# Pairing a minibinder with the strands of 2-phosphoxylose phosphatase 1

How do you hold on to a site built around beta strands? Their backbone needs hydrogen-bond partners in register, while the surrounding aromatic, aliphatic and charged side chains each need suitable neighbours. That is the problem posed by our target, 2-phosphoxylose phosphatase 1 from Diploscapter pachys.

Here is the target sequence: MPDWLDAKTFDEAMKVMVITFDFVFGGPGFGEPASHEMNKLRAGTLLKTWINDMKAMISQNNETYKAIFYSAHDTTIIPLLRIFDVKDKLLPNLADPDFVANVVLELWKKDDGSYVVKAFYYPNSIAGTINFTSMISGCPPTDECPFDIFVNRCKSYLPDNIDLECLPKV

And here is our starting binder, 70 residues long: ELEIVHQLFKPPEDLVDAIFKIDRDGDLKIEADSEEDLEKVKENLDVYADIMIQRNPSIESDLRRPFRLR

Structure prediction before any mutation:
Amino acid sequence: MPDWLDAKTFDEAMKVMVITFDFVFGGPGFGEPASHEMNKLRAGTLLKTWINDMKAMISQNNETYKAIFYSAHDTTIIPLLRIFDVKDKLLPNLADPDFVANVVLELWKKDDGSYVVKAFYYPNSIAGTINFTSMISGCPPTDECPFDIFVNRCKSYLPDNIDLECLPKV
Amino acid sequence: ELEIVHQLFKPPEDLVDAIFKIDRDGDLKIEADSEEDLEKVKENLDVYADIMIQRNPSIESDLRRPFRLR
């Protein structure tokens, strides 16, 4: 740190940068609440694709893959975690995901024929797995979220058509 | 029983973005933004596979198969 820049001024500048970065990715700040529309635009299309894949699996559609992996950056990962209402729980103090961080959603068919979602976060290649299913707002406090409950709580973040959602409505 | 896995991962800084799809037969399909990016993914496929396998050991054999586009 330069001699002319005191530690307090440097610390405040760093706090502003962290708050500004978080705000760009749909967090609250600068007198504005967290942006529902920003999170929908950044991660909602991906989540809609995942939910549609799960629906196709449930209906036994022939085009269903058993595993789909996406590489992506903080600009997608953070908004996705915000859609689940788990960003601050998993990444407190406005922390960013590390390289190799993973968000995993699993669709399970239970013995009774019902379907549940399980959700996992892997902070990096070294840290252990975090099952965050019970942290997802609207899901029950268990390691499983019933599929219909999971879809219903995500519904407002899923675009009807990405081209239409990107067009000005007014 | 596990029906489908979706995974979003943050690649190491030097790697390009891609989508990896595994069908019911275990065949791998890779999608990237360009032919140049696709070649970079293929050149580093072991790195991507290591990341994906670490969280999904049950599909390791599917990810370690000789590379074949669908």

All structures and outcomes here are computed rather than measured, so real binding may differ. The binder's first strand runs between two target strands, and its second also pairs with the target. Each step makes replacements in the best design so far, the current lead.

## Step 1: I4R + I19V

The predicted interface for I4R + I19V is worse than that of the starting design. Arginine keeps isoleucine's contacts with target M57 and L107 and adds a salt bridge to target D53, while V19 still touches target Y70. A charge in these greasy surroundings may cost more than the bridge repays, but we cannot separate the replacements.

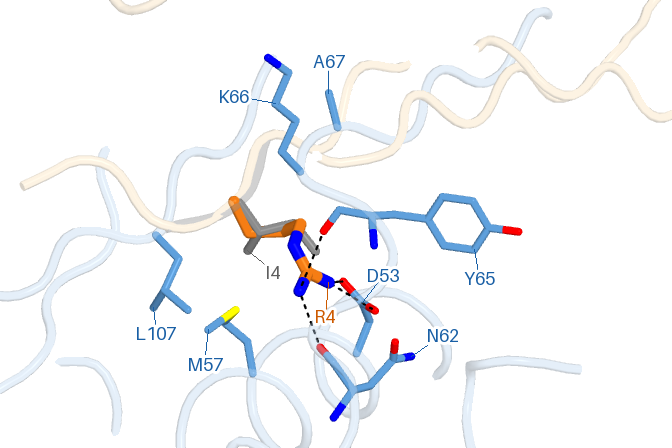
I4R near target D53, M57 and L107, with the old side chain gray, the new one orange and target residues blue. In every panel, a dashed line is a polar contact in that particular model; the discussion ignores those that don't recur across predictions.

## Step 2: E1G + I22V + R24Q

With E1G + I22V + R24Q built in, the target is expected to find the binder a tighter partner. G1 keeps the backbone bond to target K109, and V22 trades target F69 for A67. Q24 leaves target M57 and K66 to hydrogen-bond with the backbone of T64. Removing a positive charge beside that lysine may help. We carry all three forward.

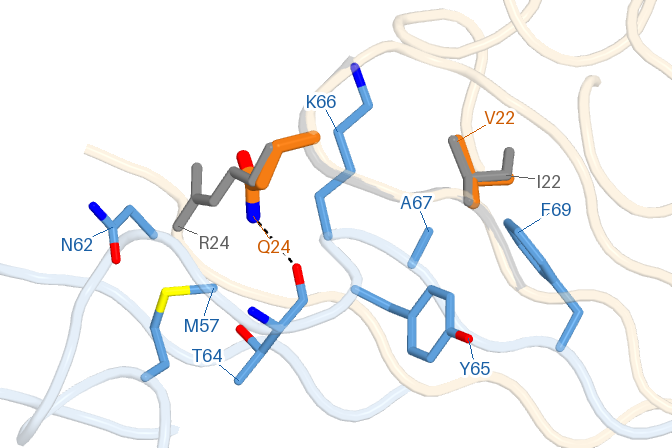
I22V and R24Q near target T64, K66, A67 and F69.

## Step 3: L2P + V22I + Q24E

With L2P + V22I + Q24E, predicted binding holds steady. Proline still rests against target E106 and W108, and I22 regains target F69, but the hydrogen bonds to target K109 and T64 disappear. Gains and losses may cancel, and we keep the current lead.

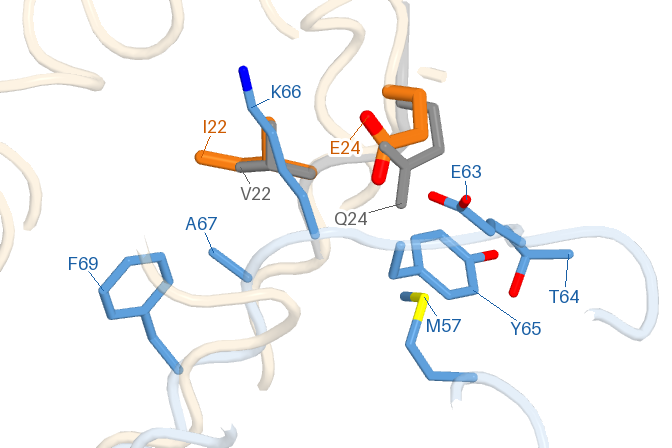
V22I and Q24E near target T64, K66 and F69.

## Step 4: K10Y + D33E

The model says K10Y + D33E leaves the interface about as strong as before. Tyrosine gives up the salt bridge to target D74 but lies against the same patch, plus H73, so that bridge looks dispensable. Binder position 33 has no lasting contact either way. Neither replacement is kept.

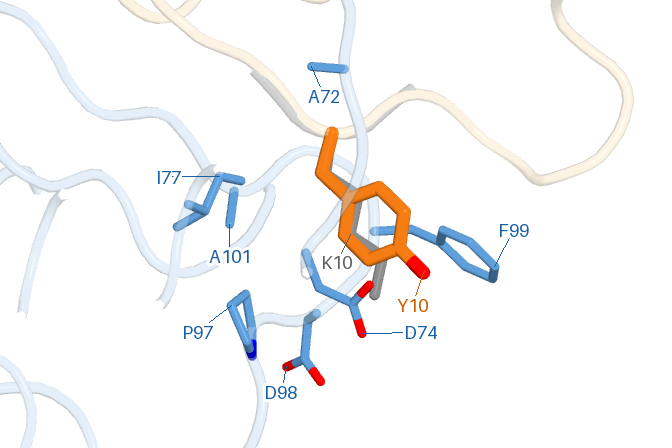
K10Y near target D74, I77 and F99.

## Step 5: F20L + Y48N

Engineered into the current lead, F20L + Y48N loosens predicted binding sharply. L20 still pairs with and touches target F69, while position 48 loses only a glancing contact with target S71. The missing aromatic rings may matter, but the contacts hardly explain so large a drop.

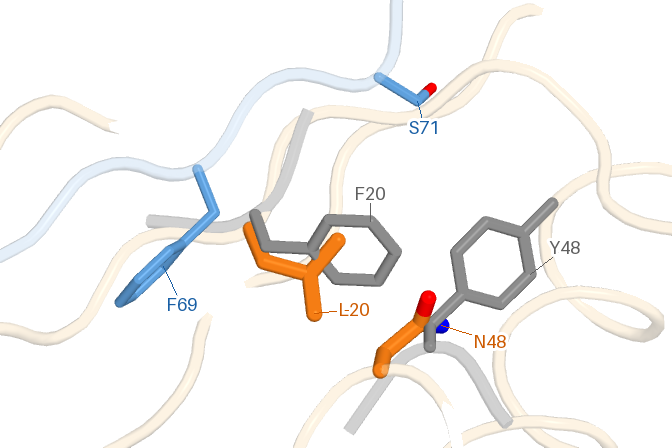
F20L and Y48N with target F69 and S71.

## Step 6: Q7L + R55Q

Here is the binder carrying Q7L + R55Q, which roughly matches the current lead in predicted binding. Leucine loses the hydrogen bond to target N102 but stays against F69 and V104, and Q55 loses a bond to the backbone of target N124. Neither bond seems essential. The current lead stays.

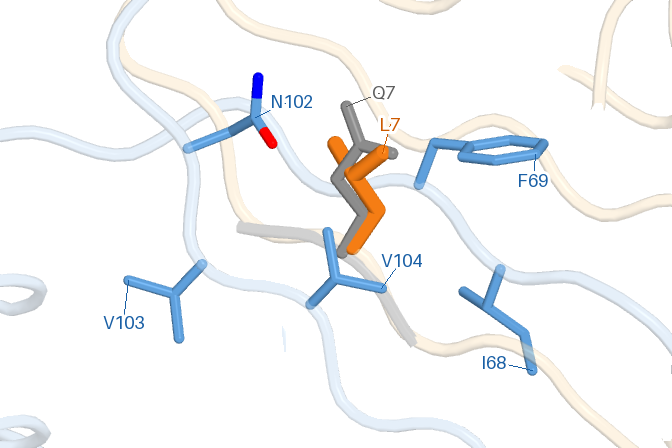
Q7L near target F69, N102 and V104.

## Step 7: L8I + K10L + A18D

The modelled interface for L8I + K10L + A18D is worse than the current lead's. I8 no longer reaches target L46, L10 loses target D74 and several neighbours, and D18 drops a hydrogen bond to target S71. Isoleucine's earlier branching may suit the pocket less well, though any of these losses could contribute.

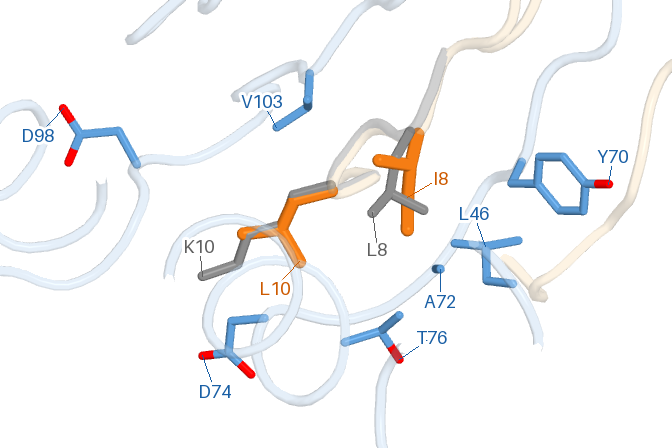
L8I and K10L near target L46, Y70 and D74.

## Step 8: I4V + Q7M + K29R

Given I4V + Q7M + K29R, the target is predicted to find an essentially unchanged partner. Valine maintains hydrophobic contact with target M57, methionine covers glutamine's patch without bonding to target N102, and R29 adds a hydrogen bond to target Y65. These seem tolerated, but we do not adopt them.

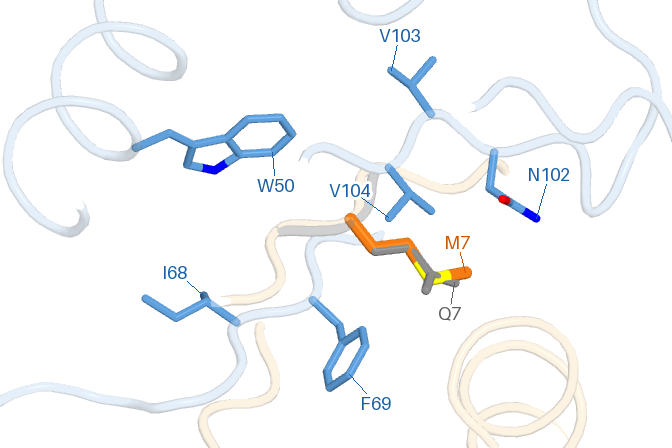
Q7M near target F69, N102 and V104.

## Step 9: V22I + D62E

With V22I + D62E, computed binding stays level. I22 adds contact with target F69, and E62 preserves the salt bridge to target K66. Each adds just a methylene group, apparently to little effect, so the current lead stands.

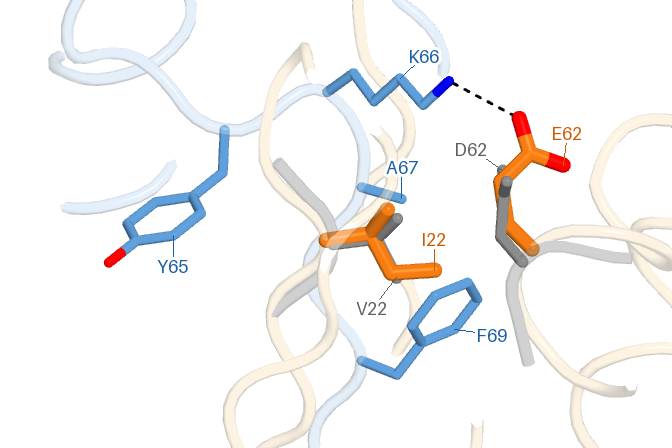
V22I and D62E near target K66, A67 and F69.

## Step 10: H6Y + Y48W

The model says H6Y + Y48W weakens the interface. Tyrosine stays against target W50, M54 and I68 but loses histidine's hydrogen bond to D53, while W48 settles against target S71. Histidine may fit better because it offers both a compact ring and a polar partner for the aspartate.

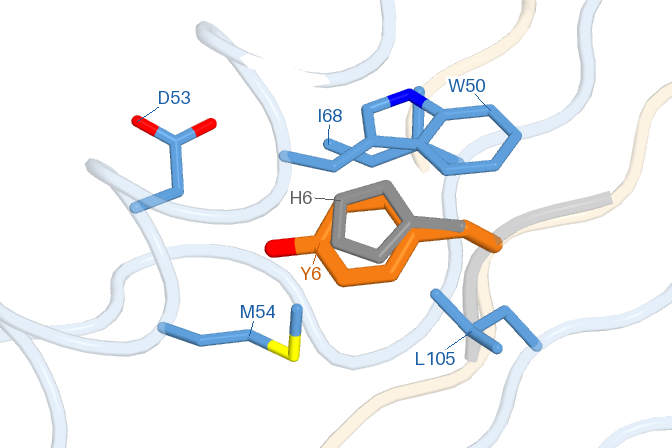
H6Y among target W50, D53, M54 and I68.

## Step 11: F9R + K21F

Introduced into the current lead, F9R + K21F is expected to loosen binding. Arginine keeps the backbone pairing but shifts from target Y70 and S71 toward V100. F21 touches target Y65 and I68, as lysine does, and binder D62 loses its salt bridge. Lost aromatic packing at position 9 is one plausible cause.

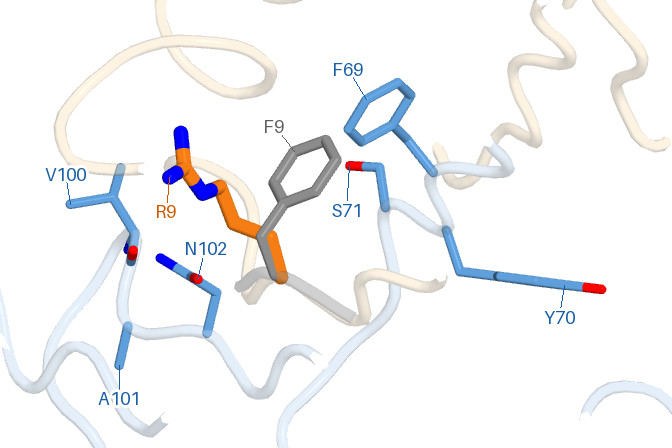
F9R near target Y70, S71, V100 and N102.

## Step 12: E3L + Q7I

Now take the binder carrying E3L + Q7I, which is modelled to bind about as well as the current lead. L3 retains contact with target M57, L107 and Y115. I7 keeps its packing without the hydrogen bond to target N102, again suggesting that bond is optional. We leave the pair behind.

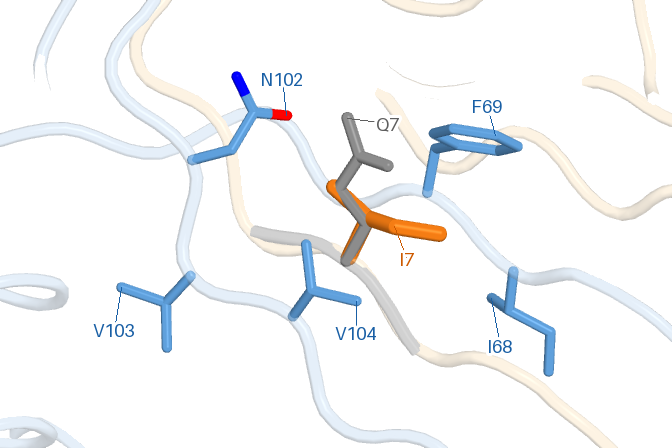
Q7I near target F69, N102 and V104.

## Step 13: G1T + H6I + A18N

The predicted interface for G1T + H6I + A18N is far worse than the current lead's. T1 keeps its backbone bond and N18 adds a hydrogen bond to target S71, but I6 loses target D53 and I68. As with tyrosine, suspicion falls on the missing histidine, although neither step isolates it.

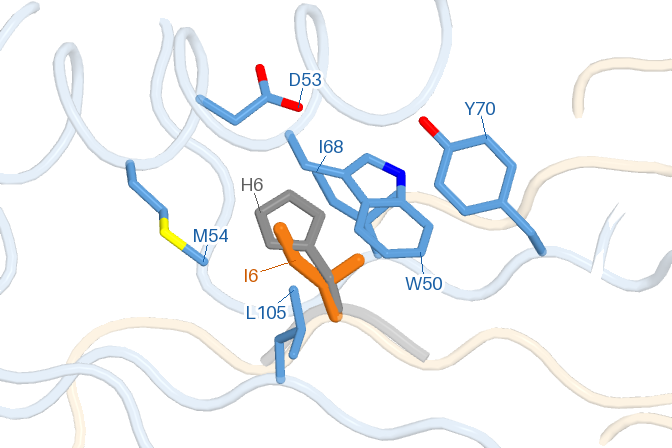
H6I among target W50, D53, M54 and Y70.

## Step 14: I4K + D17G + F20L

If we build in I4K + D17G + F20L, the target is expected to find a looser partner. K4 forms a salt bridge with target D53, G17 loses target H73, and L20 holds target F69 only through the backbone. Again, a new bridge from position 4 seems unable to offset the accompanying costs.

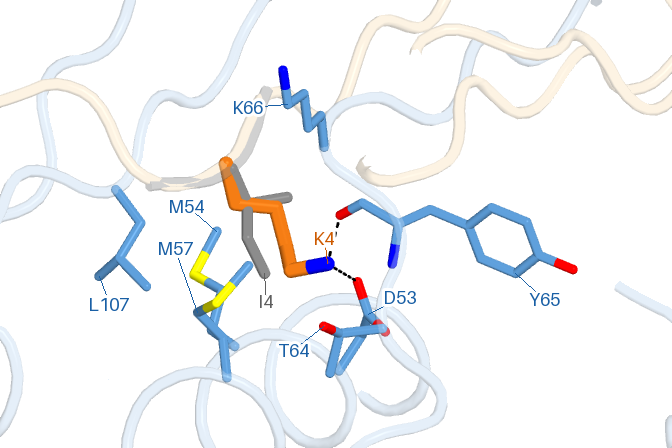
I4K near target D53, M57 and Y65.

## Step 15: P11S + D62E

With P11S + D62E, predicted binding improves. Proline merely rests on target S71, whereas serine, with its hydroxyl and free backbone NH, hydrogen-bonds to S71 and A72. E62 keeps the bridge to target K66. Since D62E belongs to a neutral pair in step 9, serine is the likelier contributor. Both go forward.

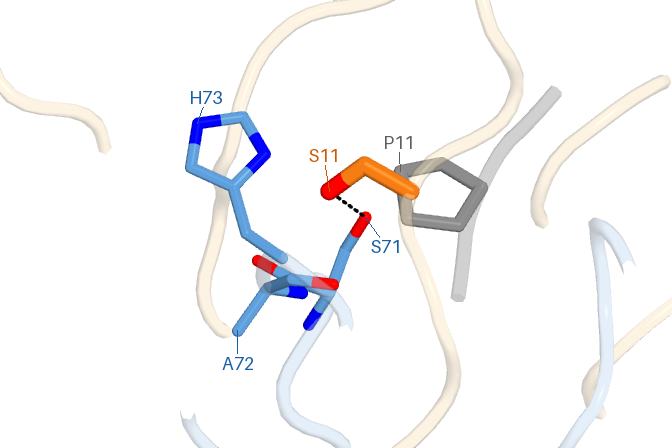
P11S beside target S71, A72 and H73.

## Step 16: E3L + M52I

According to the model, E3L + M52I strengthens the interface. Leucine puts a nonpolar side chain against target M57, L107 and Y115. I52 stays on target F69, and binder F67 now joins it. E3L brings no net gain with Q7I in step 12, so the benefit may come from repacking around target F69, or depend on context. We keep both.

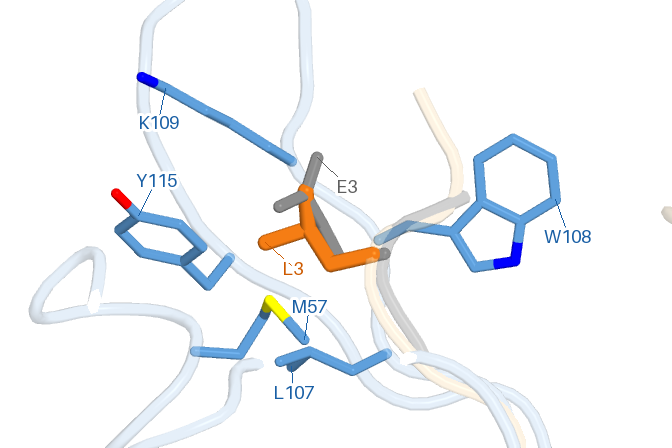
E3L near target M57, L107, K109 and Y115.

## Step 17: Q7K + P12T + D17P

Added to the current lead, Q7K + P12T + D17P greatly loosens predicted binding. T12 gains target F99, but K7 and P17 lose hydrogen bonds to target N102 and H73, respectively. Uncharged replacements at position 7 shed the same bond without apparent harm, so I suspect lysine's charge beside target F69 and V104, or the altered binder loop.

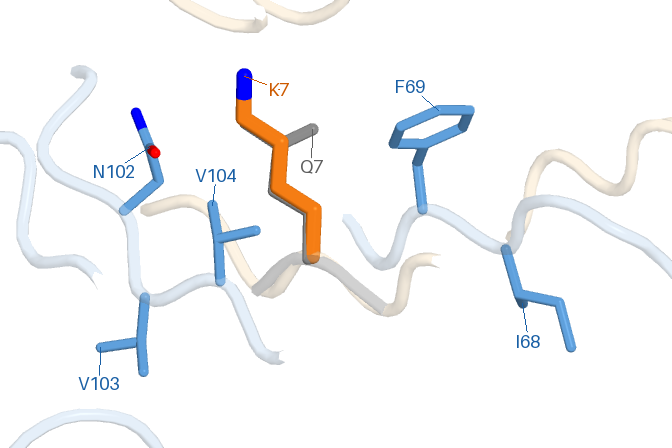
Q7K near target F69, N102 and V104.

## Step 18: I4R + F9V + Q24E

Consider the binder carrying I4R + F9V + Q24E, which falls far below the current lead in predicted binding. R4 again bridges to target D53, but V9 loses side-chain contact with target Y70 and S71, and E24 loses the bond to target T64. Binder L63 and F67 also leave target F69. Several losses probably add up.

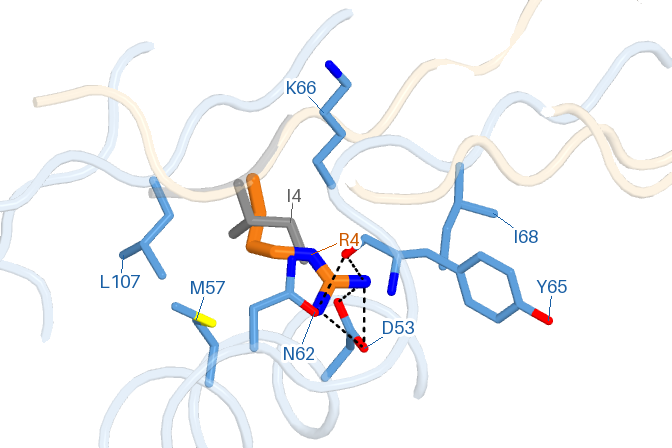
I4R near target D53, M57, Y65 and L107.

## What this target wants

The best design comes from step 16 and carries E1G + E3L + P11S + I22V + R24Q + M52I + D62E. Its interface is confidently predicted and ranks far above the starting one.

Its sequence is: GLLIVHQLFKSPEDLVDAIFKVDQDGDLKIEADSEEDLEKVKENLDVYADIIIQRNPSIESELRRPFRLR

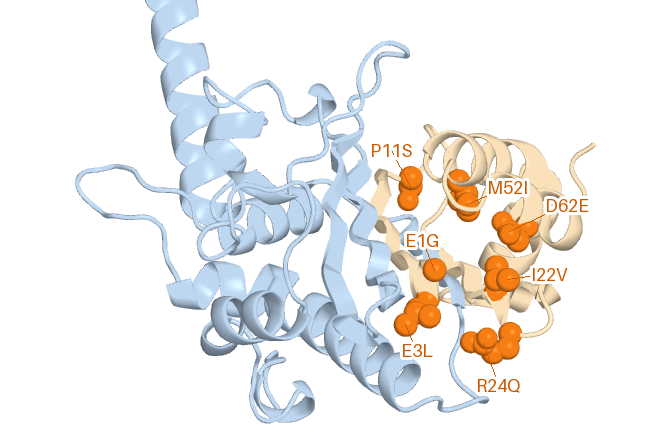
The final complex, with the target pale blue, the binder pale orange and side chains that differ from the start as orange spheres.

The predictions favor a binder anchored by backbone pairing along positions 1 to 9 and 18 to 22. Because replacements always come in groups, the side-chain preferences are inferences.

On the first strand, they favor aliphatic residues at 3 and 4 against target M57 and L107, histidine at 6 for target D53, leucine at 8 reaching target L46, and phenylalanine at 9 against target Y70. Position 7 accepts glutamine, leucine, methionine or isoleucine. Beyond that strand, they favor hydrogen-bonding side chains at 11, 17 and 24, facing target S71, H73 and T64, and a hydrophobic cluster of binder F20, I52, L63 and F67 around target F69.

The same predictions argue against positive charge at 4 or 7, replacing the histidine at 6, removing the rings at 9 or 20, and glycine or proline at 17. They also suggest that an added salt bridge is no guarantee of a better interface.